Scientist: The binder covers a surface of an ASCH domain-containing protein where aromatic and aliphatic side chains lie among charged ones, across helices, strands and loops.

The target is: MIITENTLLFADRLKESGFDINTEKPSTGKFGDSKAMSDYLIALILEGKKTATCGLLESWKKFEEPVPTVGDIEIVLDWNDEPAAAIQYTEVEIKPFNQISEDFAKDEGEGDGSFQYWREAHLKFFNRECKLMDREFSEDDEIVCLRFELVGKFVMEM

The starting 83-residue minibinder, our first reference, is: FHNPHDHHFKILRMIKEPDEDALEEAIALVRKAQENDSLTKKAIEFFLEDVDRYIKENEGNPEVRRLLEEIQALLREYLRQKQ

The two are predicted to dock like this:
């Protein structure tokens, strides 16, 4: 977990607002595998257009890290590891990639909102991650499907 | 595209597609991870498997090999601290 002073400040503000969060070691997460994608996905979250996301279960298993559970607060970090938003998970479901619903894909809020766009983009993304783990991606691979609510936006006061 | 393991995948990419700049960045990421204790033992062991392989595959490139050996040494020290 990489935590900056701004992330600790954000965690303190969230706890003061009534969220159950570890202010010494808050949970953090990132979106996308490039700066351009990270900026794009964070903007969708901040605008309320993105309320779902997914990731490859094998990456949690490979690195021996816990999958999120309902109620968990996660501070979303930008490409520079600085806080941008806080989200709270409302649904967690593990299912094969080929069983992910069109409604879930639409709620990820990406591209033109079509299932075709979502499917093509995630096939590319998961193939890149699998390649780095020395495996092939299969549409039977289990995906951690997450729904969330935006619960905070980080604003640096100047 | 949830990417909670961004730093893990960055390190893996840099080891698998090594050049001097990429490996210097990977060294910095590993040092930062050690300072923050942000890697599990299993993640460190997985990185070492790749580093060991890519040292052998880059025996013909002394600069790349030296930097991979530096990463290997850092990861071995970090692993010792986890035990």
């Amino acid at each position: 977990m990489i935590i900056t002073e701004n992330t600790l400040l954000f965690a303190d503000r969230l706890k003061e607002s009534g969220f159950d969060i570890n202010t010494e070691k808050p949970s953090t997460g990132k979106f996308g595998d490039s700066k351009a994608m990270s900026d794009y996905l964070i903007a969708l979250i901040l605008e309320g257009k993105k309320t779902a996301t997914c990731g490859l279960l094998e990456s949690w298993k490979k690195f021996e890290e816990p999958v999120p559970t309902v109620g968990d607060i996660e501070i979303v970090l930008d490409w520079n590891d600085e806080p941008a938003a806080a989200i709270q998970y409302t649904e967690v479901e593990i299912k094969p990639f080929n069983q992910i619903s069109e409604d879930f894909a639409k709620d990820e809020g990406e591209g033109d909102g079509s299932f075709q766009y979502w499917r093509e983009a995630h096939l590319k993304f998961f193939n890149r991650e699998c390649k780095l783990m020395d495996r092939e991606f299969s549409e039977d691979d289990e995906i951690v499907c997450l729904r969330f609510e935006l619960v905070g936006k980080f604003v640096m006061e100047m | 595209f949830h990417n909670p393991h961004d730093h893990h995948f960055k390190i893996l990419r840099m080891i698998k597609e090594p050049d001097e700049d990429a490996l210097e960045e990977a060294i910095a990421l590993v040092r930062k991870a050690q300072e923050n204790d942000s890697l599990t033992k299993k993640a460190i062991e997985f990185f070492l498997e790749d580093v060991d392989r890519y040292i052998k595959e880059n025996e013909g490139n002394p600069e790349v090999r030296r930097l991979l050996e530096e990463i290997q040494a850092l990861l071995r020290e970090y692993l010792r601290q986890k035990q």

Colleague: Every structure and outcome here is computed, and no binding has been measured. Each mutant is compared with the reference, the best design so far.

Scientist: Binder loop residue H5 hydrogen-bonds to target S59 and E65, H8 in helix 1 touches target F63, and K42 in helix 3 bonds to target K61's backbone. Any binding penalty from H5Y+H8M+K42H?

Colleague: Yes, a large predicted penalty. Y5 covers the same patch without the hydrogen bonds, M8 still meets F63, and H42 bonds to target K62's backbone instead. No single change can be blamed.

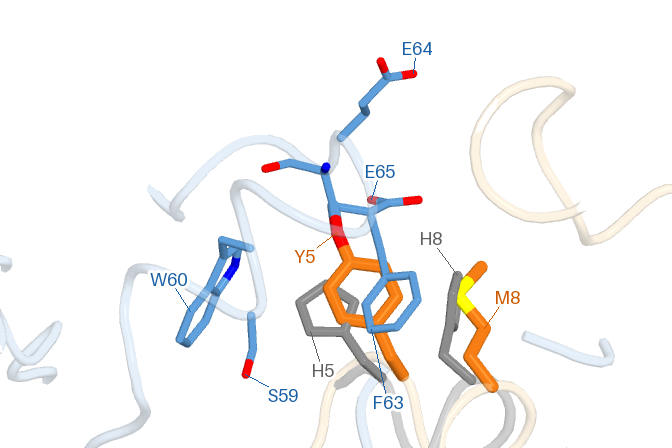
H5Y+H8M near target S59, F63 and E65, with old side chains gray, new ones orange and target residues blue. Here and below, any dashes link polar atoms that lie close in one sampled model; a bond that most other predictions lack is treated as absent in the text.

Scientist: Suppose H5K+D6R were introduced, replacing that histidine and the helix 1 aspartate paired with target K30. What would happen?

Colleague: Binding would probably weaken greatly. K5 forms a salt bridge with target E65 but leaves W60, while R6 forms one with target D81. The new pairs may not make up for losing a ring and putting positive charge beside K30.

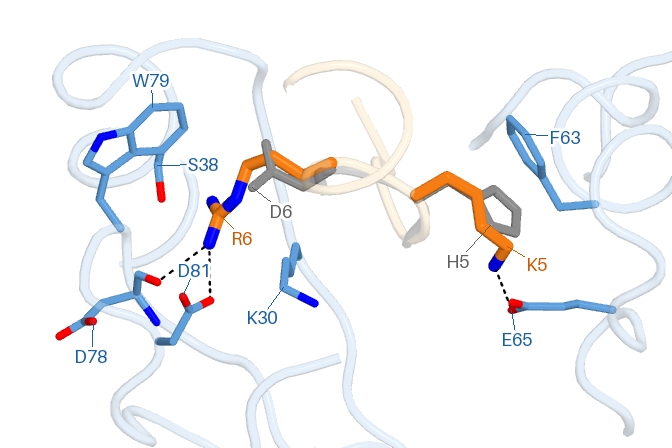
H5K+D6R near target K30, E65 and D81.

Scientist: Binder loop residue H2 hydrogen-bonds to target E74 and Y89, and F46 in helix 3 rests against target K62, F63 and M133. Is H2F+F46M favourable?

Colleague: No, it is predicted to be strongly unfavourable. F2 keeps the packing but loses those bonds, and M46 no longer reaches M133. Binder A43 also leaves F63, so poorer helix 3 packing may contribute.

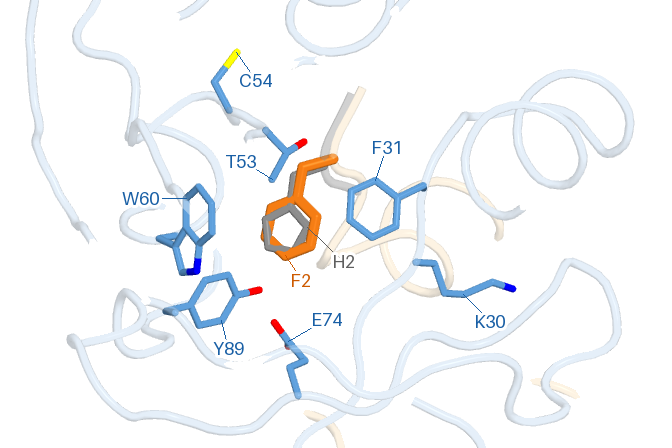
H2F near target F31, W60, E74 and Y89.

Scientist: The binder's terminal F1 nestles among target M37, L41, H122 and F125. Its F9, in helix 1, spans target S59, F63, E129, L132 and M133, and its loop residue S38 touches target M1. Should F1M+F9R+S38Q be avoided?

Colleague: Yes, predicted binding drops sharply. The new methionine loses L41, while Q38 bonds to target M1's backbone. R9 pairs with target D33 but abandons F63 and M133 and approaches the positive R128. Lost hydrophobic contact is a plausible cause.

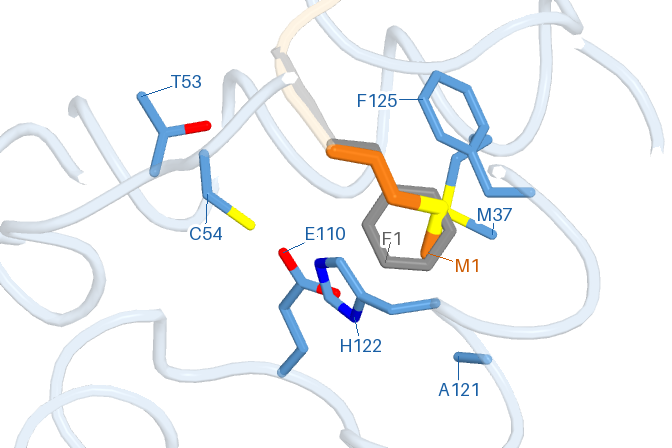
F1M near target M37, H122 and F125.

Scientist: Binder loop residue P4 leans on target W60, and binder K42 contacts target K61, K62 and E64. Any penalty from P4L+K42Y?

Colleague: Yes, a heavy one in the model. L4 still touches W60, but binder H2 no longer does, and Y42 keeps only E64. Proline's rigidity may help position the loop, though its effect isn't isolated.

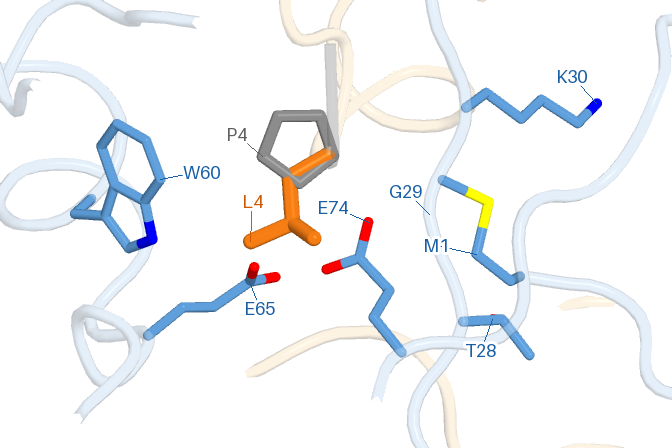
P4L near target K30, W60 and E65.

Scientist: Binder F9 and F46 both contact target F63 and M133, while F47 in helix 3 only grazes F63. What would F9L+F46N+F47W do?

Colleague: It would probably weaken binding severely. L9 loses target S59 and M133, N46 trades its packing for a bond to target K62's backbone, and W47 finds no lasting contact. The smaller side chains at 9 and 46 seem to leave hydrophobic surface uncovered.

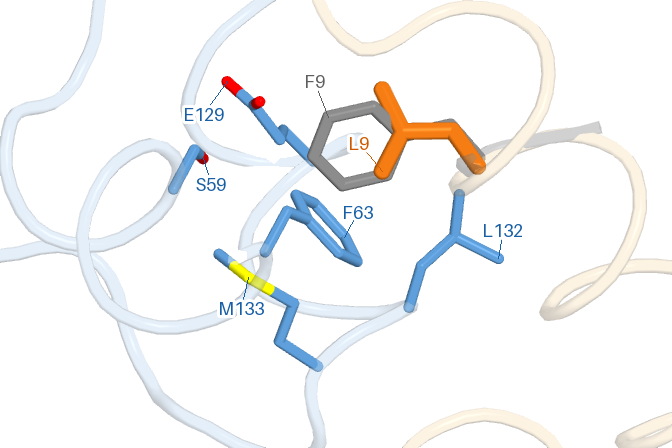
F9L near target F63, L132 and M133.

Scientist: Binder K16, in helix 1, touches target L132 and pairs with D134. Changing it along with the rings at 2 and 46 gives H2Y+K16H+F46Q. Is that favourable?

Colleague: No, the prediction is very unfavourable. Y2 keeps hydrogen bonds to target E74 and Y89, but H16 hardly reaches the target and Q46 contacts only target K62. The lost salt bridge and hydrophobic packing are both suspects.

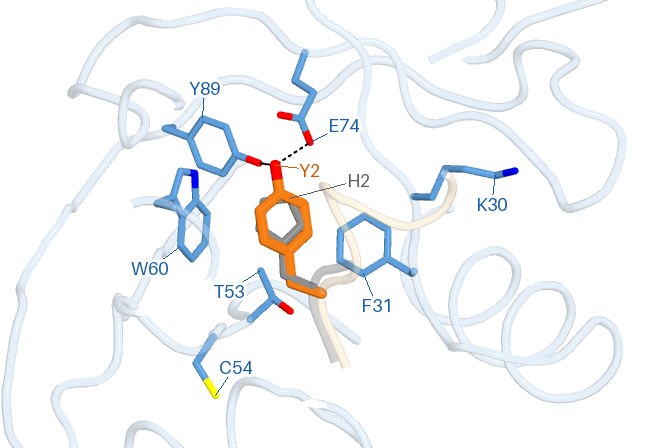
H2Y near target W60, E74 and Y89.

Scientist: Binder N36, in helix 2, just brushes target M1 and I2, while F9 lies on the target's F63 patch. Should F9K+N36I be avoided?

Colleague: Yes, modelled binding falls steeply. K9 pairs with target E129 and touches L132, but loses S59, F63 and M133. Since I36 stays peripheral, the likelier explanation is that a salt bridge cannot replace the ring's broad contact.

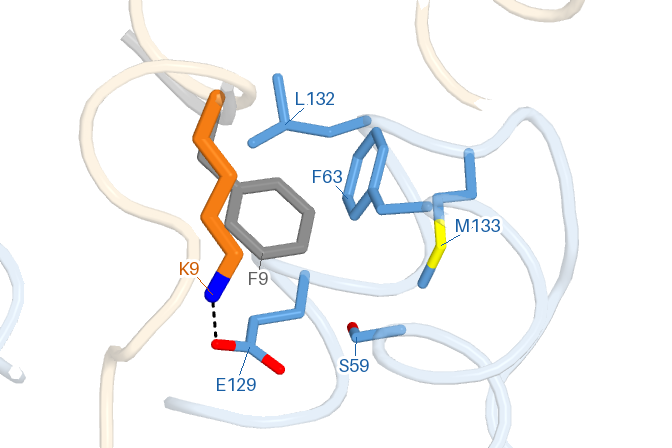
F9K near target F63, E129 and L132.

Scientist: Binder H5 sits against target W60 and F63, and L12 in helix 1 against target L132. Any penalty from H5Q+L12Y?

Colleague: Yes, a large computed penalty. The model cannot place this mutant reliably, so there are no contacts to explain it.

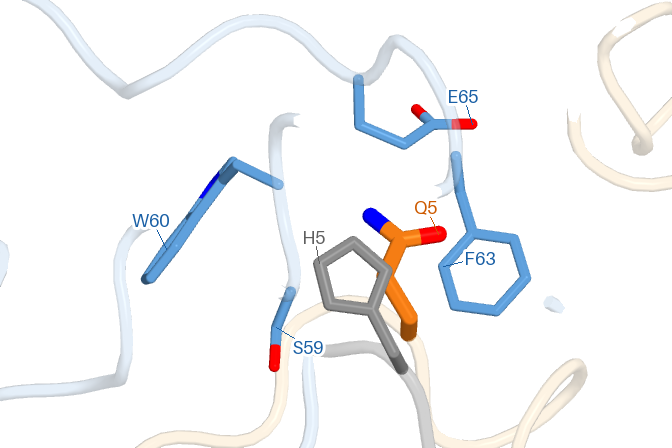
H5Q with target S59, W60, F63 and E65.

Scientist: Suppose L12V+K16N+F46V were introduced, shortening two binder side chains on target L132 and one on target K62, F63 and M133. What would happen?

Colleague: Binding would probably be much weaker. V12 and N16 still touch L132, but the salt bridge to target D134 goes, and V46 misses M133. Reach may matter here as well as hydrophobicity.

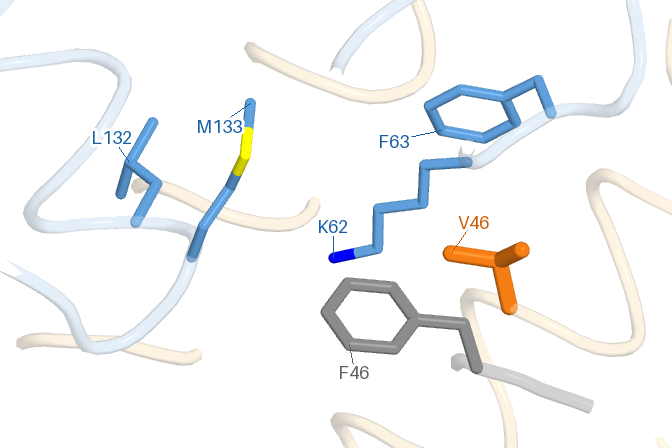
F46V near target K62, F63 and M133.

Scientist: With binder L12 on target L132 and binder K42 alongside target E64, is L12M+K42E favourable?

Colleague: No, predicted binding is far poorer. M12 shifts to target F63, which binder F9 no longer touches, and E42 puts negative charge beside E64. Repulsion and disturbed packing could both contribute.

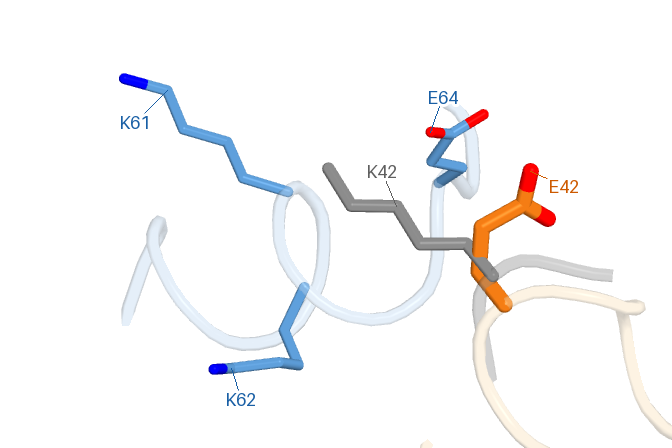
K42E near target K61, K62 and E64.

Scientist: Binder H2 bonds to target E74 and Y89, and binder D6 pairs with target K30. Should H2F+D6F be avoided?

Colleague: No, it boosts predicted binding, and this mutant becomes the reference. F2 gives up the hydrogen bonds but fits against target G29, F31, T53, W60, E74 and L146. F6 lies against target K30 and W79, where a ring could cover both the lysine's carbon chain and the tryptophan. H2F also appeared in a losing mutant with F46M, so the accompanying change matters, and H2F's own effect remains unknown.

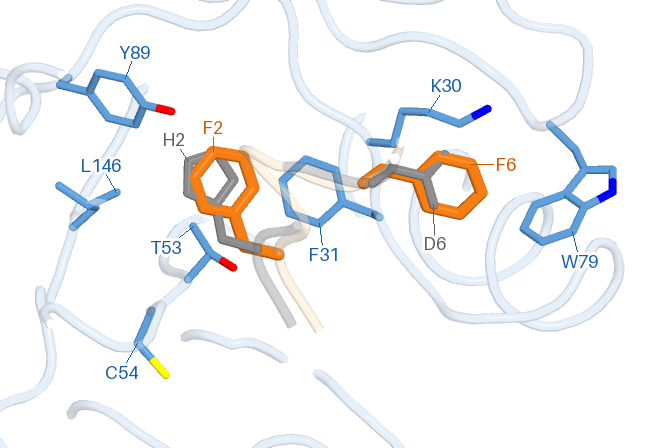
H2F+D6F near target K30, F31, W79 and L146.

Scientist: Binder F9 still spans target F63, L132 and M133, while R13 in helix 1 now only skims L132. Any penalty from F9N+R13I?

Colleague: Yes, a severe one is predicted. I13 settles against L132, and N9 hydrogen-bonds to target E129 but loses F63 and M133. Again, a polar contact seems a poor substitute for this ring.

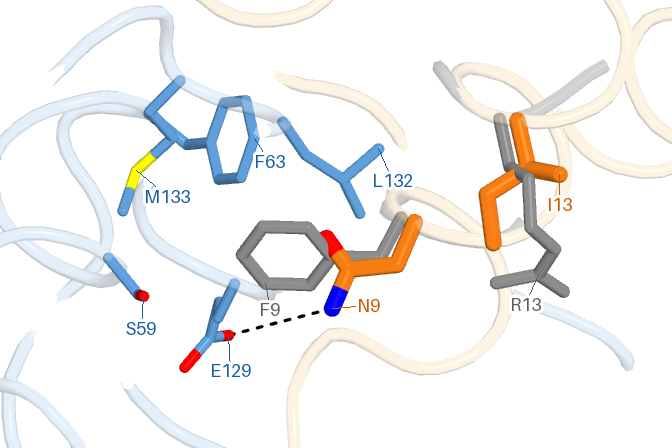
F9N+R13I near target F63, E129 and L132.

Scientist: Binder H7, in helix 1, touches target M1 and I2 and bonds to D81. Binder F9 holds its patch, and K42 now meets only target E64. What would H7I+F9S+K42Y do?

Colleague: Binding would likely weaken greatly. No dependable bound arrangement emerges, so contacts can't say why, though the result agrees with the other mutants lacking F9.

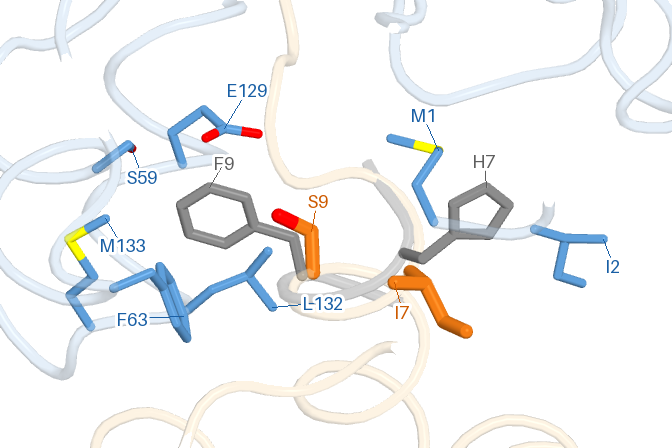
H7I+F9S with target M1, I2, F63 and L132.

Scientist: Binder loop residue L39 touches target M1, while A43 and F46 in helix 3 both meet target F63. Is L39Y+A43W+F46W favourable?

Colleague: No, it is computed to be highly unfavourable. Y39 has no stable target contact, W43 stays on F63, and W46 keeps only target K62. The larger rings may simply fit this surface poorly.

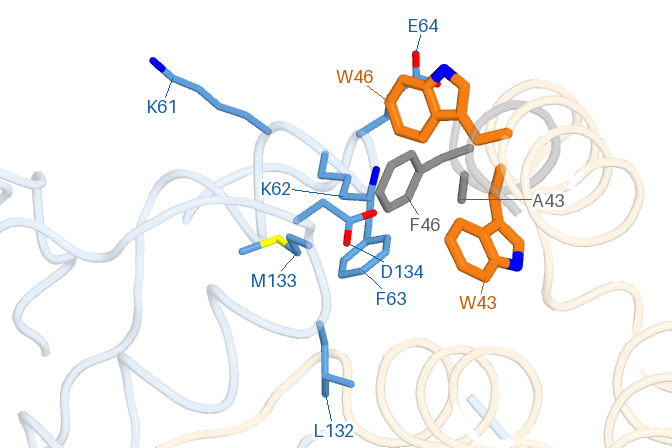
A43W+F46W near target K62, F63 and M133.

Scientist: Binder H5 bonds to target S59 and touches W60 and F63, binder H7 bonds to target D81, and D50 in helix 3 sits near target D134. Should H5F+H7Y+D50Q be avoided?

Colleague: No, predicted binding improves, and all three changes join the reference. F5 lies against target S59, W60, F63 and E65. Y7 keeps target M1, I2 and the D81 bond while adding packing against D81. Q50 replaces a likely repulsion with a hydrogen bond to D134. Any of these could help. Tyrosine at 5 touched the same residues in a losing mutant, so an aromatic ring there is no guarantee.

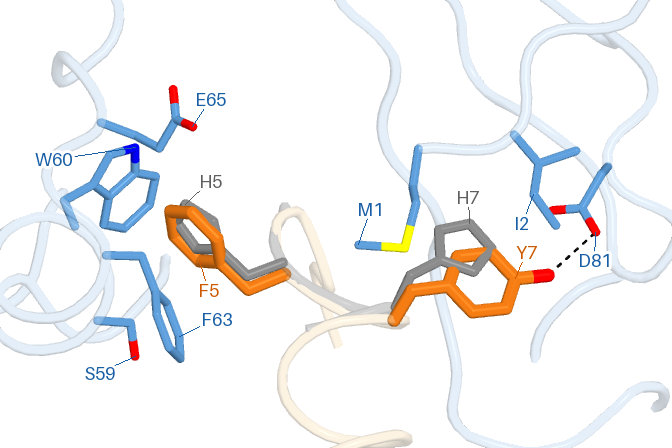
H5F+H7Y near target M1, I2, W60, F63 and D81.

Scientist: Binder F2 sits among target F31, W60 and L146, and loop residue T40 bonds to target F63's backbone and touches E64. Any penalty from F2I+T40L?

Colleague: Yes, a large one is expected. The binder's placement is too uncertain to read contacts from. Losing a flat ring at 2 or a hydroxyl at 40 might matter, but that is conjecture.

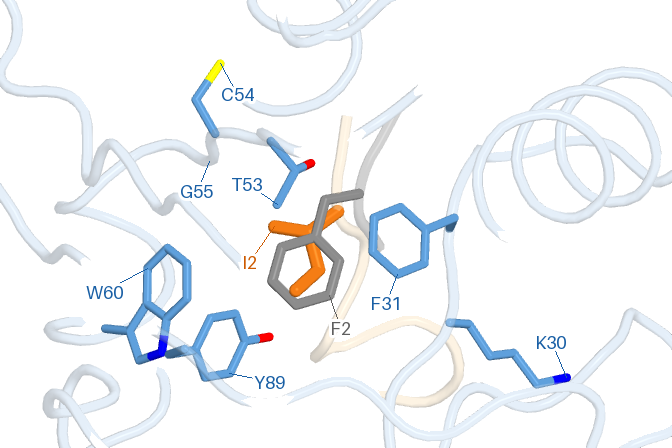
F2I with target F31, T53, W60 and Y89.

Scientist: Which design comes out best overall?

Colleague: The predictions favour the one carrying H2F+H5F+D6F+H7Y+D50Q: FFNPFFYHFKILRMIKEPDEDALEEAIALVRKAQENDSLTKKAIEFFLEQVDRYIKENEGNPEVRRLLEEIQALLREYLRQKQ

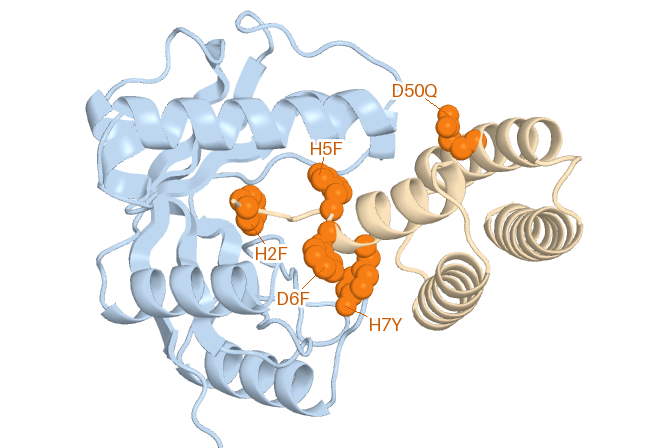
The final complex, with the target pale blue, the binder pale orange and side chains that differ from the start as orange spheres.

Scientist: So what does this target want from a binder?

Colleague: The predictions favour an aromatic N-terminal segment: binder F1 against target H122 and F125, F2 against F31 and L146, F5 against W60 and F63, F6 against K30 and W79, and Y7 against M1, I2 and D81. They also favour keeping phenylalanine at binder 9, across target F63, L132 and M133, and at binder 46, although F46 touches only target K62 in the final model. Every mutant replacing either ring fares far worse. Near target D134, the favoured design offers positive or neutral polar partners in binder K16, Q50 and R53.

The changes always come in groups, so rules for single positions remain inferences. With that caution, the predictions favour retaining binder P4, L12 and K42. They disfavour smaller or polar residues at 9 and 46, bulky tryptophans on helix 3, and acidic side chains facing target E64 or D134.